The binder covers a largely nonpolar surface near the C-terminal end of its target, 8-oxo-dGTP diphosphatase from Actinomycetes. A helical stretch rich in alanine, leucine and proline forms most of this surface, with a strand on one side and an acidic patch on the other.

Target sequence: MEIEVVGAVIVRDGLVLCAQRGPGGEDGGRWEFPGGKVEPGESPRSALAREIQEELGCGVEVGAAVTTTRHQAARVIVLTTYWCRLTSGAPLPEEHAAIRWLPADQLDELDWAPADLPAVALVAAQAARISAGMRPLGEIS

Starting design, a 67-residue minibinder: SEEVKRGKKEAHDIMKPAIAARTRSRKFLLQLFKFLVPKLTEEEAVKQFQEMYDEVVGEVKADEAAQ

In silico complex, binder last:
């Protein structure tokens, strides 16, 4: 049985929000795109907005998917990351050890959780568009 | 194996835009390759990653020349 997980690539002012996992647990201390599990009866996009409000205390508009990856852990994890825009509040690391806003071409300065690496690569590939304040490719309508 | 072939296809498709944008280090891309093709040993992963990296660099250069 697969576990559906969502993550948010939150862009503000040409920068990408990066969140550091707390110590302990799987990949403790590594960086991630924040998110969580999709609950029964919940859409992936609604789950993501809920998780971001719970974890960071802010609101986001969830846009297009960045990528969907599958990997074997204890169970198969299906991770979809989404482009997001901050709509209300400012993120606070209430459940994370830290947060950082980075230009997309500097994301490899961080030690990322392995499951986030595909999304990191694809986000970084759009660094020029992000830094220019342009919408990422595939984010329209 | 079919798992390895699928993982390598996935790695190729993600690495190519990253290499074309010149925004990711070779070290980062190796870690990505290992995540997507986890059945390979360390030695196999390094060798096969290098082969794919060189192939993708060639593809990007060819695409740029055609523009």
């Amino acid at each position: 049985m697969e576990i559906e997980v969502v993550g948010a690539v939150i862009v503000r002012d040409g920068l990408v929000l990066c969140a550091q996992r707390g110590p302990g647990g799987e990949d403790g201390g590594r960086w991630e795109f924040p998110g969580g599990k999709v609950e029964p009866g919940e859409s992936p996009r609604s789950a993501l907005a809920r998780e971001i409000q719970e974890e960071l205390g802010c609101g986001v508009e969830v846009g297009a998917a960045v990528t969907t990856t599958r990997h074997q852990a204890a169970r198969v994890i299906v991770l979809t990351t989404y482009w997001c825009r901050l709509t209300s509040g400012a993120p606070l690391p209430e459940e994370h050890a830290a947060i950082r806003w980075l230009p997309a071409d500097q994301l490899d300065e961080l030690d990322w959780a392995p499951a986030d690496l595909p999304a990191v690569a694809l986000v970084a590939a759009q660094a020029a568009r992000i830094s220019a304040g342009m919408r990422p490719l595939g984010e329209i309508s | 194996s079919e798992e390895v072939k699928r993982g390598k296809k996935e790695a190729h498709d993600i690495m190519k835009p990253a290499i074309a944008a010149r925004t990711r280090s070779r070290k980062f891309l190796l870690q990505l390759f290992k995540f997507l093709v986890p059945k390979l040993t360390e030695e196999e992963a390094v060798k096969q990653f290098q082969e794919m990296y060189d192939e993708v660099v060639g593809e990007v250069k060819a695409d740029e020349a055609a523009q």

From the binder's first helix, I14 rests on target P118 and L122, and A21 on A125. In the following loop, T23 hydrogen-bonds to the backbone of target A124, and R24 forms a salt bridge with D108. The second helix lays F28, L32 and F35 along a path from target D108 past L117 and P118 to H71.

All structures here are predictions, and every effect on binding is computed from them rather than measured. Each step makes one or more swaps in the template, the best design so far, and is compared with it.

## Step 1: A18D

A18D, in the binder's first helix, is expected to hurt. The alanine only grazes target A121 and A125, and the aspartate does little more, adding a brush with A124. Binder T23 meanwhile stops packing on A124. A carboxylate finds no charged partner among these alanines, which may account for the penalty. The template stays.

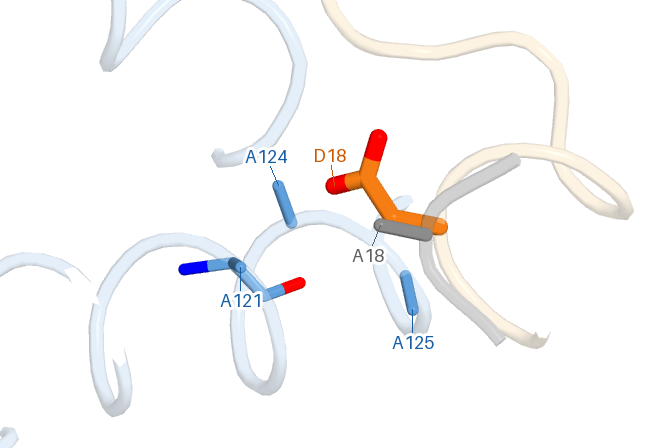
Binder swap A18D near target A121, A124 and A125, with the old side chain gray, the new one orange and target residues blue. These views use one predicted model apiece and draw its polar contacts as dashes; some don't hold up in repeat predictions, and the text doesn't count them.

## Step 2: Q31E, L32R, F35Y

Q31E, L32R and F35Y, all in the second helix, together underperform badly in silico. The model cannot place this variant with confidence. In the template, Q31 skims target L117, L32 sits on L117 and P118, and F35 lies against H71, P114, A115 and P118. Bringing charge and a hydroxyl to this mostly nonpolar patch is plausibly costly, but the blame cannot be divided among the swaps.

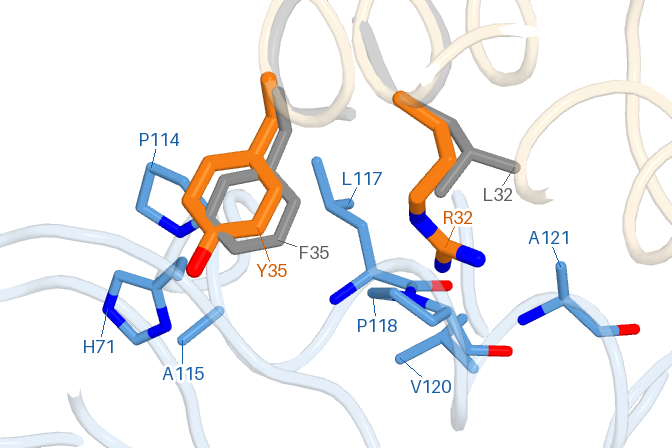
F35Y and L32R, laid onto the template's pose, with target H71, P114, A115, L117 and P118.

## Step 3: A21I

With A21I, the design is less likely to bind, by the model. Isoleucine keeps the first helix in contact with target A125, as alanine does, but nearby binder T23 loses its packing on D105 and A124 and its hydrogen bond to the A124 backbone. The bulkier side chain seems to push the loop away. Alanine is retained.

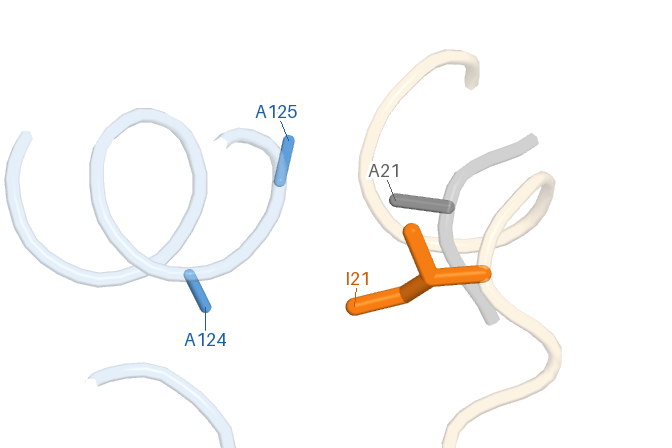
A21I beside target A124 and A125.

## Step 4: F28V

F28V is far inferior by the score. The phenylalanine in the second helix spans target D108, L117, V120 and A121, whereas the valine variant has no reliable predicted placement. Valine is also hydrophobic but much shorter, so this site appears to need reach and area as well as nonpolar character.

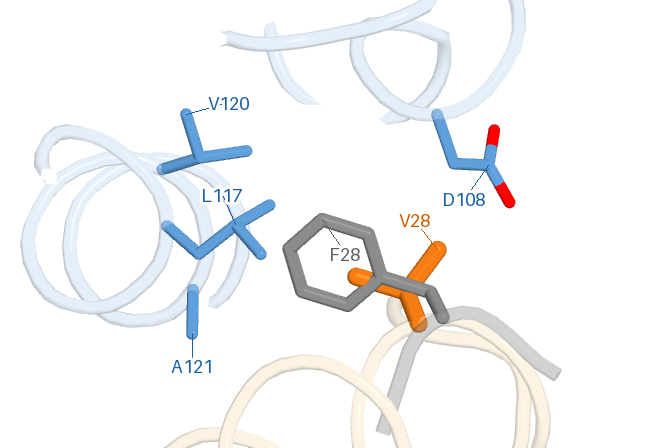
F28V with target D108, L117, V120 and A121.

## Step 5: I14T, A18M, F35L

The combination of I14T, A18M and F35L is expected to hurt severely. No trustworthy complex emerges. The swaps make the side chain on target P118 and L122 smaller and more polar, add bulk near A121 and A125, and remove the ring beside H71. This step alone cannot say which matters, and the starting design remains the template.

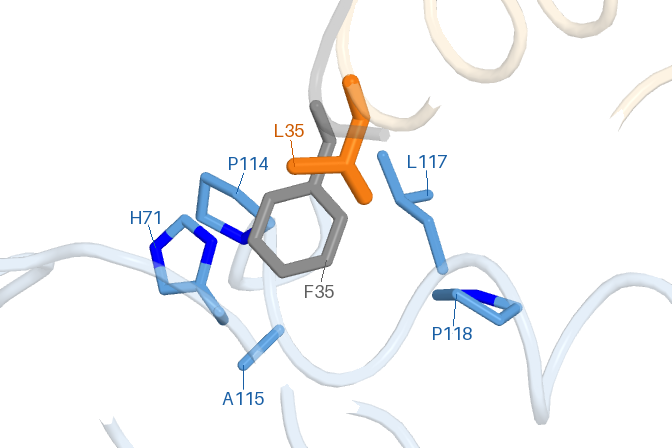
F35L with target H71, P114, A115, L117 and P118.

## Step 6: Q31K, L36F, A62E

Together, Q31K, L36F and A62E outperform the template in silico. At the edge of the site on the second helix, L36 only grazes target P118, while F36 packs on it and reaches T69 in the strand. K31, like the glutamine, just brushes L117, and position 62 in the third helix makes no lasting target contact in either form. Binder R24 gains a hydrogen bond to the backbone of target D105 as T23 stops packing on that residue.

The ring's added coverage is the most visible change, but no swap is isolated. All three enter the template.

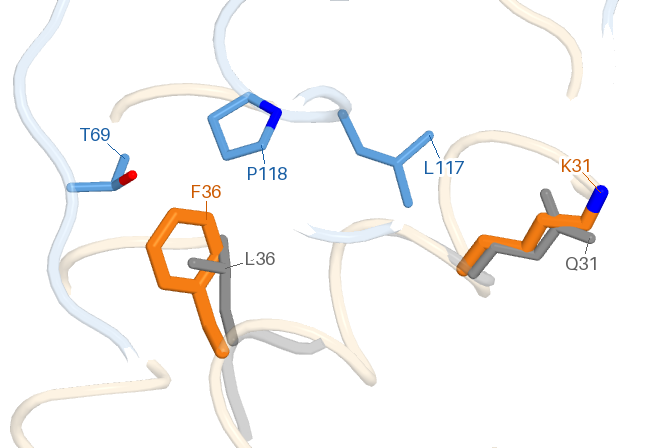
L36F and Q31K near target T69, L117 and P118.

## Step 7: L32I

L32I is inferior by the score. Leucine bridges target L117 and P118, while isoleucine holds only L117. The two have the same size, so shape is the likely issue: branching next to the backbone puts the bulk in a different place. Leucine stays.

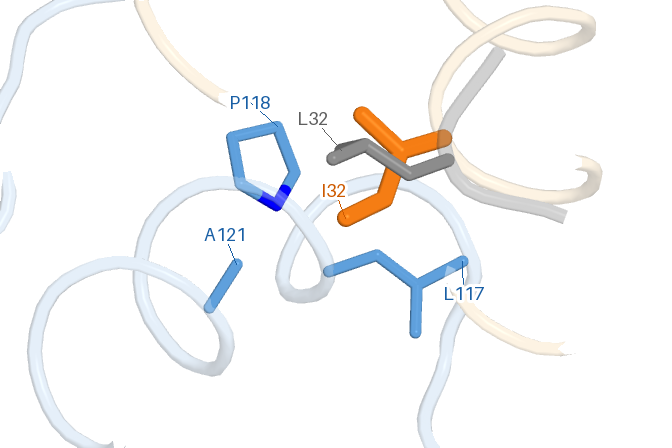
L32I with target L117, P118 and A121.

## Step 8: P17I

P17I makes the design more likely to bind, by the model. The proline in the first helix only skims target L122 and A125, whereas isoleucine packs properly on L122. In the binder's loop, T23 gains A125 and R24 gains A121. The benefit may come from the new hydrophobic contact, from restoring a backbone NH to the helix, or from both. I17 is carried forward.

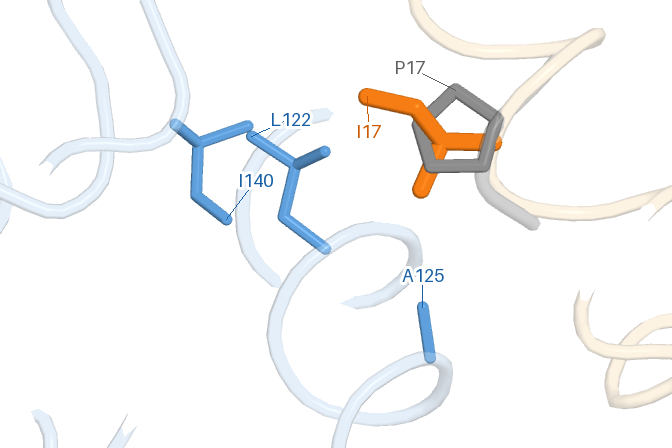
P17I near target L122, A125 and I140.

## Step 9: I14R

I14R underperforms in silico. Arginine keeps the contact with target P118 and hydrogen-bonds to T67, but gives up L122. The loop also loses its recent contacts with A121 and A125. A polar bond at the rim apparently does not repay the lost nonpolar packing, and I14 remains.

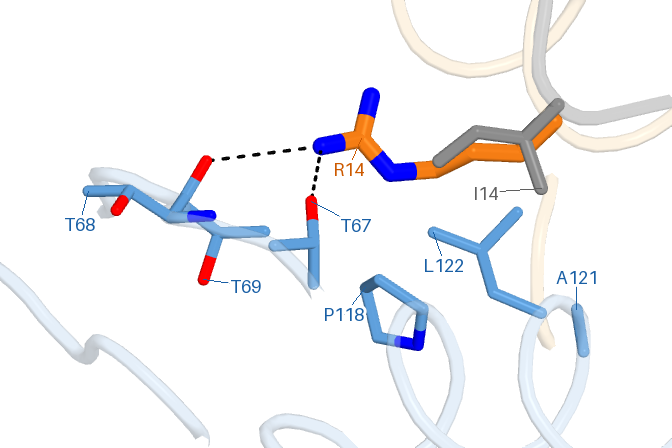
I14R with target T67, T69, P118, A121 and L122.

## Step 10: T23Y, F28G, K31R

Made together, T23Y, F28G and K31R leave the design much less likely to bind, by the model. Y23 keeps target A124 but not A125, and R31 now packs on L117. Glycine at 28 keeps none of the ring's contacts with L117, V120 and A121. Binder R24 also lets go of A121 and D108, salt bridge included. Given F28V, the missing ring is the leading suspect, though the other swaps may contribute.

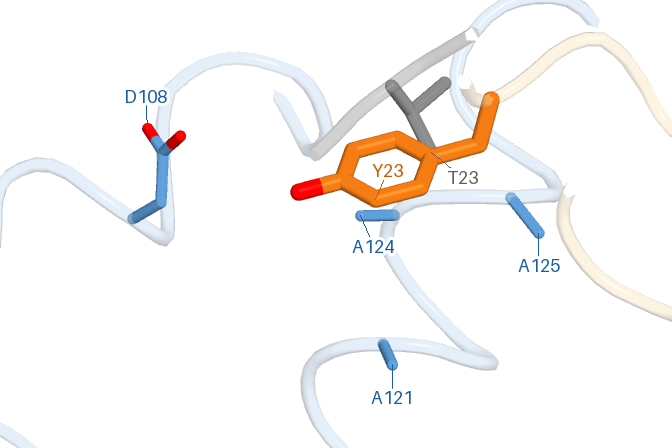
T23Y with target D108, A121, A124 and A125.

## Step 11: A21L, R24Y, F35N

The set A21L, R24Y and F35N is greatly inferior by the score. Its position on the target is too uncertain to read contacts from. It enlarges the residue facing target A125, removes the charge paired with D108, and puts a small amide where the ring covers T69, H71, P114, A115 and P118. Any of these could contribute, and none is adopted.

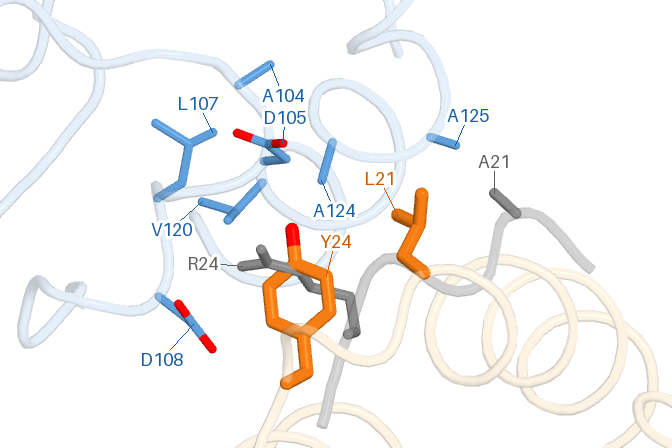
R24Y and A21L near target D105, L107, D108, A124 and A125.

## Step 12: F35I

F35I is expected to hurt a great deal. Isoleucine keeps target H71 and P114 and picks up L117, but loses T69, A115 and P118. The binder's loop also slips off A121 and A125. A side chain branched so close to the helix may fit poorly where the flat ring lies.

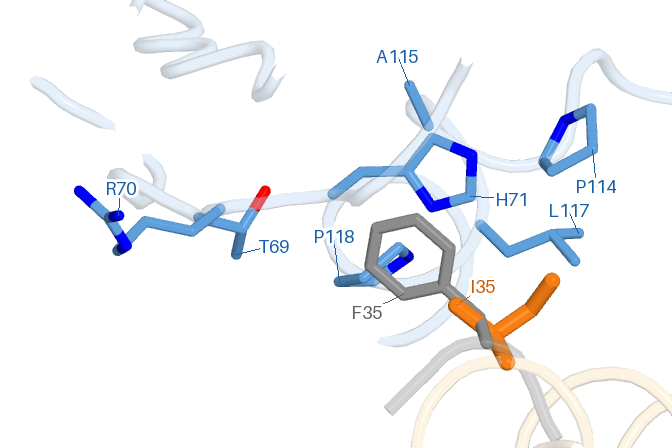
F35I among target T69, H71, P114, A115, L117 and P118.

## Step 13: F35G

F35G underperforms the template in silico. Without a side chain, position 35 retains only a faint touch on target H71. Binder L32 also loses P118, and T23 loses A125. Lost packing and glycine's low helix propensity could both matter. The contacts do not explain why this costs less than isoleucine.

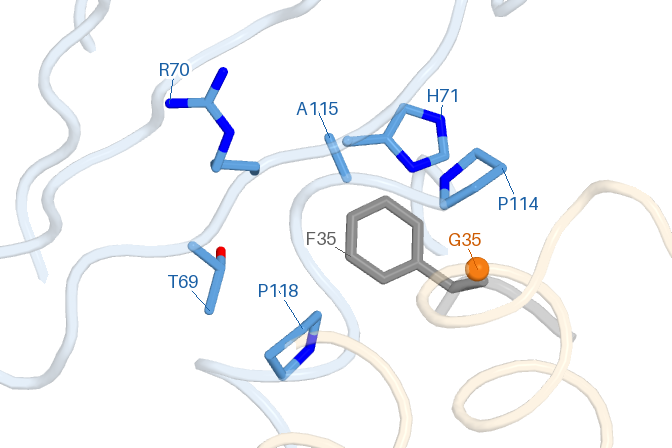
F35G with target T69, H71, P114, A115 and P118.

## Step 14: F35L

F35L on its own is about level with the template by the score. Leucine gives up target T69 and A115 but holds H71, P114 and, unlike isoleucine, P118. Elsewhere, binder I14 gains A121, and T23 and S25 pack on D108, while T23 leaves A124 and A125 and R24 leaves A121.

An aromatic ring thus seems dispensable if the replacement has a suitable shape. This also points toward I14T or A18M in step 5, although that template was different. F35 stays.

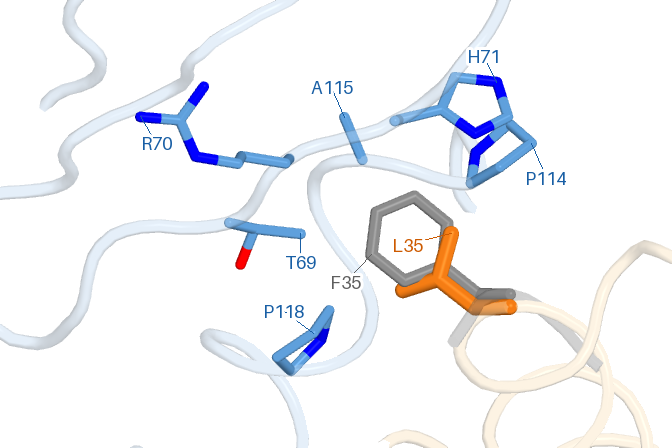
F35L among target T69, H71, P114, A115 and P118.

## Step 15: L32Q

With L32Q, binding is far less likely, by the model. The leucine's packing on target L117 and P118 gives way to a complex that cannot be predicted with confidence. Glutamine is similar in size, but its amide would face side chains that offer no hydrogen bonds. Here polarity seems to cost more than the altered shape of isoleucine.

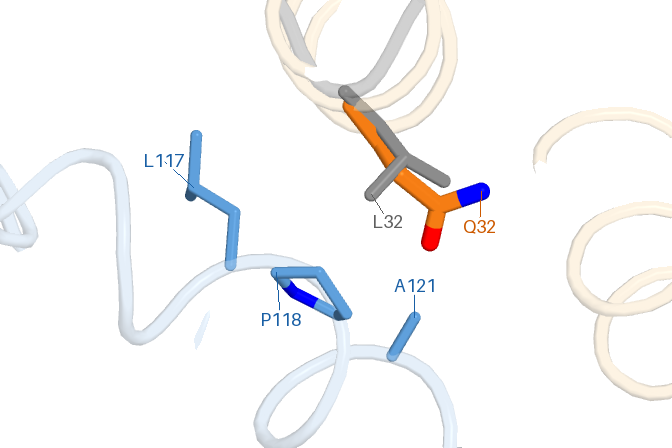
L32Q with target L117, P118 and A121.

## Step 16: F35H

F35H is inferior to the template by the score. Histidine packs on target H71 and P118 and hydrogen-bonds to the backbone of P114, and binder K31 gains a salt bridge with D111. However, packing on T69, P114 and A115 goes, as do the loop's contacts with A121 and A125. Since leucine is tolerated, hydrophobicity appears to matter more here than having a ring.

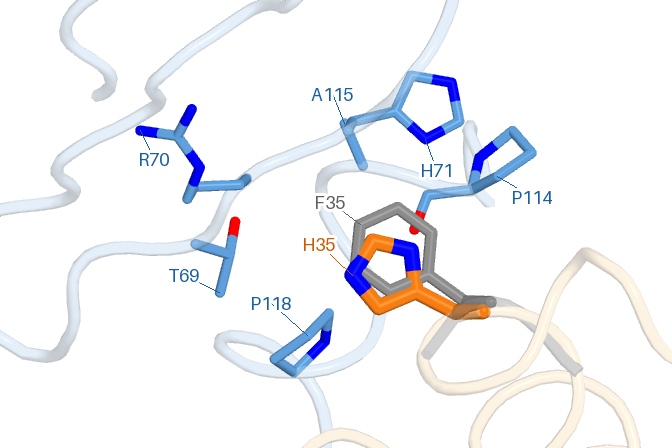
F35H with target T69, H71, P114, A115 and P118.

## Step 17: R24V

R24V outperforms the template by a wide margin in silico. The arginine in the loop has a salt bridge with target D108, a hydrogen bond to the D105 backbone and packing on D108, A121 and A124. Valine keeps only the packing on D108. Its neighbors adjust: binder T23 leaves A125 but regains its hydrogen bond to the A124 backbone, and the backbone of S25 bonds to D108.

A compact side chain may let the loop settle into these bonds, and it avoids the cost of immobilizing a long, flexible arginine. V24 joins the template.

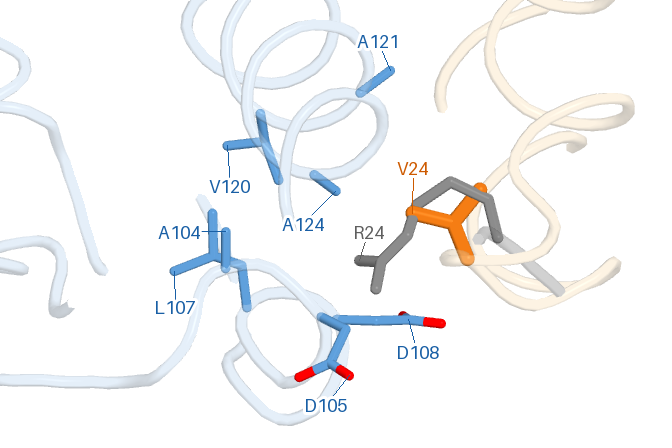
R24V near target D105, L107, D108, A121 and A124.

## Step 18: F36V

F36V is expected to make little difference. Valine only grazes target P118, where the ring packs, and binder F35 loses T69 and P118. The contacts alone would suggest a penalty and do not explain its absence. The ring at 36 seems optional in this template, which cautions against crediting it with the gain in step 6. F36 is kept.

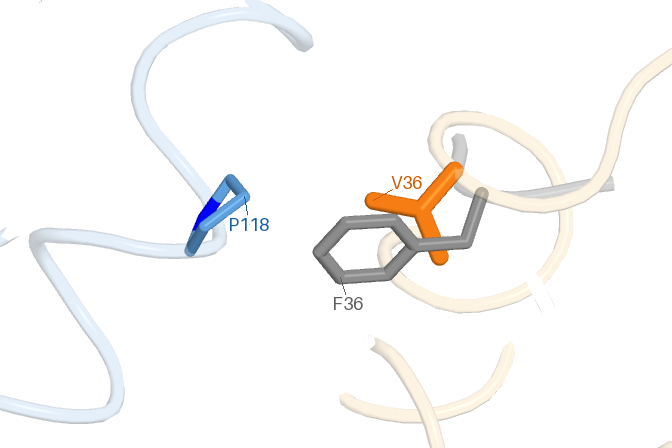
F36V beside target P118.

## Step 19: I17V

With I17V, the design is about as likely to bind as before, by the model. Both side chains pack on target L122, so isoleucine's extra carbon appears to add little. The template is unchanged.

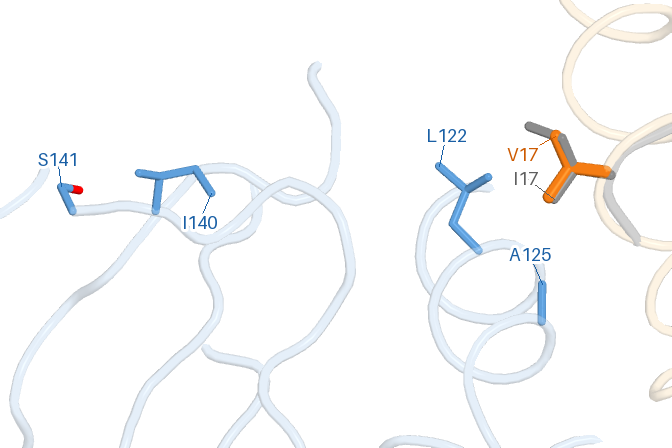
I17V near target L122, A125, I140 and S141.

## The final design

The best design is the template from step 17, carrying P17I, R24V, Q31K, L36F and A62E. It is far superior to the start by the score, and its interface is predicted with confidence.

Final sequence: SEEVKRGKKEAHDIMKIAIAARTVSRKFLLKLFKFFVPKLTEEEAVKQFQEMYDEVVGEVKEDEAAQ

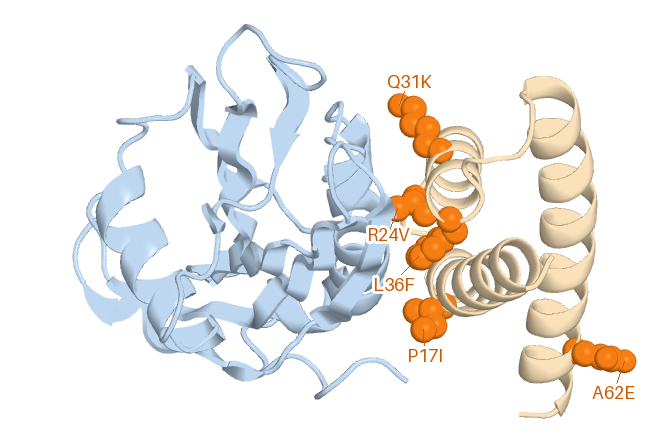
The final complex, with the target pale blue, the binder pale orange and the side chains that differ from the start as orange spheres.

## What this target wants

The predictions favor a hydrophobic core on the binder's second helix. Position 28 prefers a large side chain such as phenylalanine across target D108, L117, V120 and A121. Position 32 prefers leucine on L117 and P118. Position 35 takes phenylalanine or leucine against H71, P114 and P118, while neighboring 36 accepts phenylalanine or valine.

On the first helix, the model favors isoleucine at 14 and isoleucine or valine at 17 to cover target L122, with small alanines at 18 and 21 facing the target's own alanines. In the loop, it favors compact valine over arginine at 24, with T23 bonding to the target's A124 backbone and S25 to D108.

The changes predicted to hurt are shrinking 28 to valine, isoleucine at 21, 32 or 35, glycine at 35, and polar or charged groups on the nonpolar surface at 14, 18, 32 or 35. In these models, an added hydrogen bond or salt bridge does not make up for lost hydrophobic packing at 14 or 35.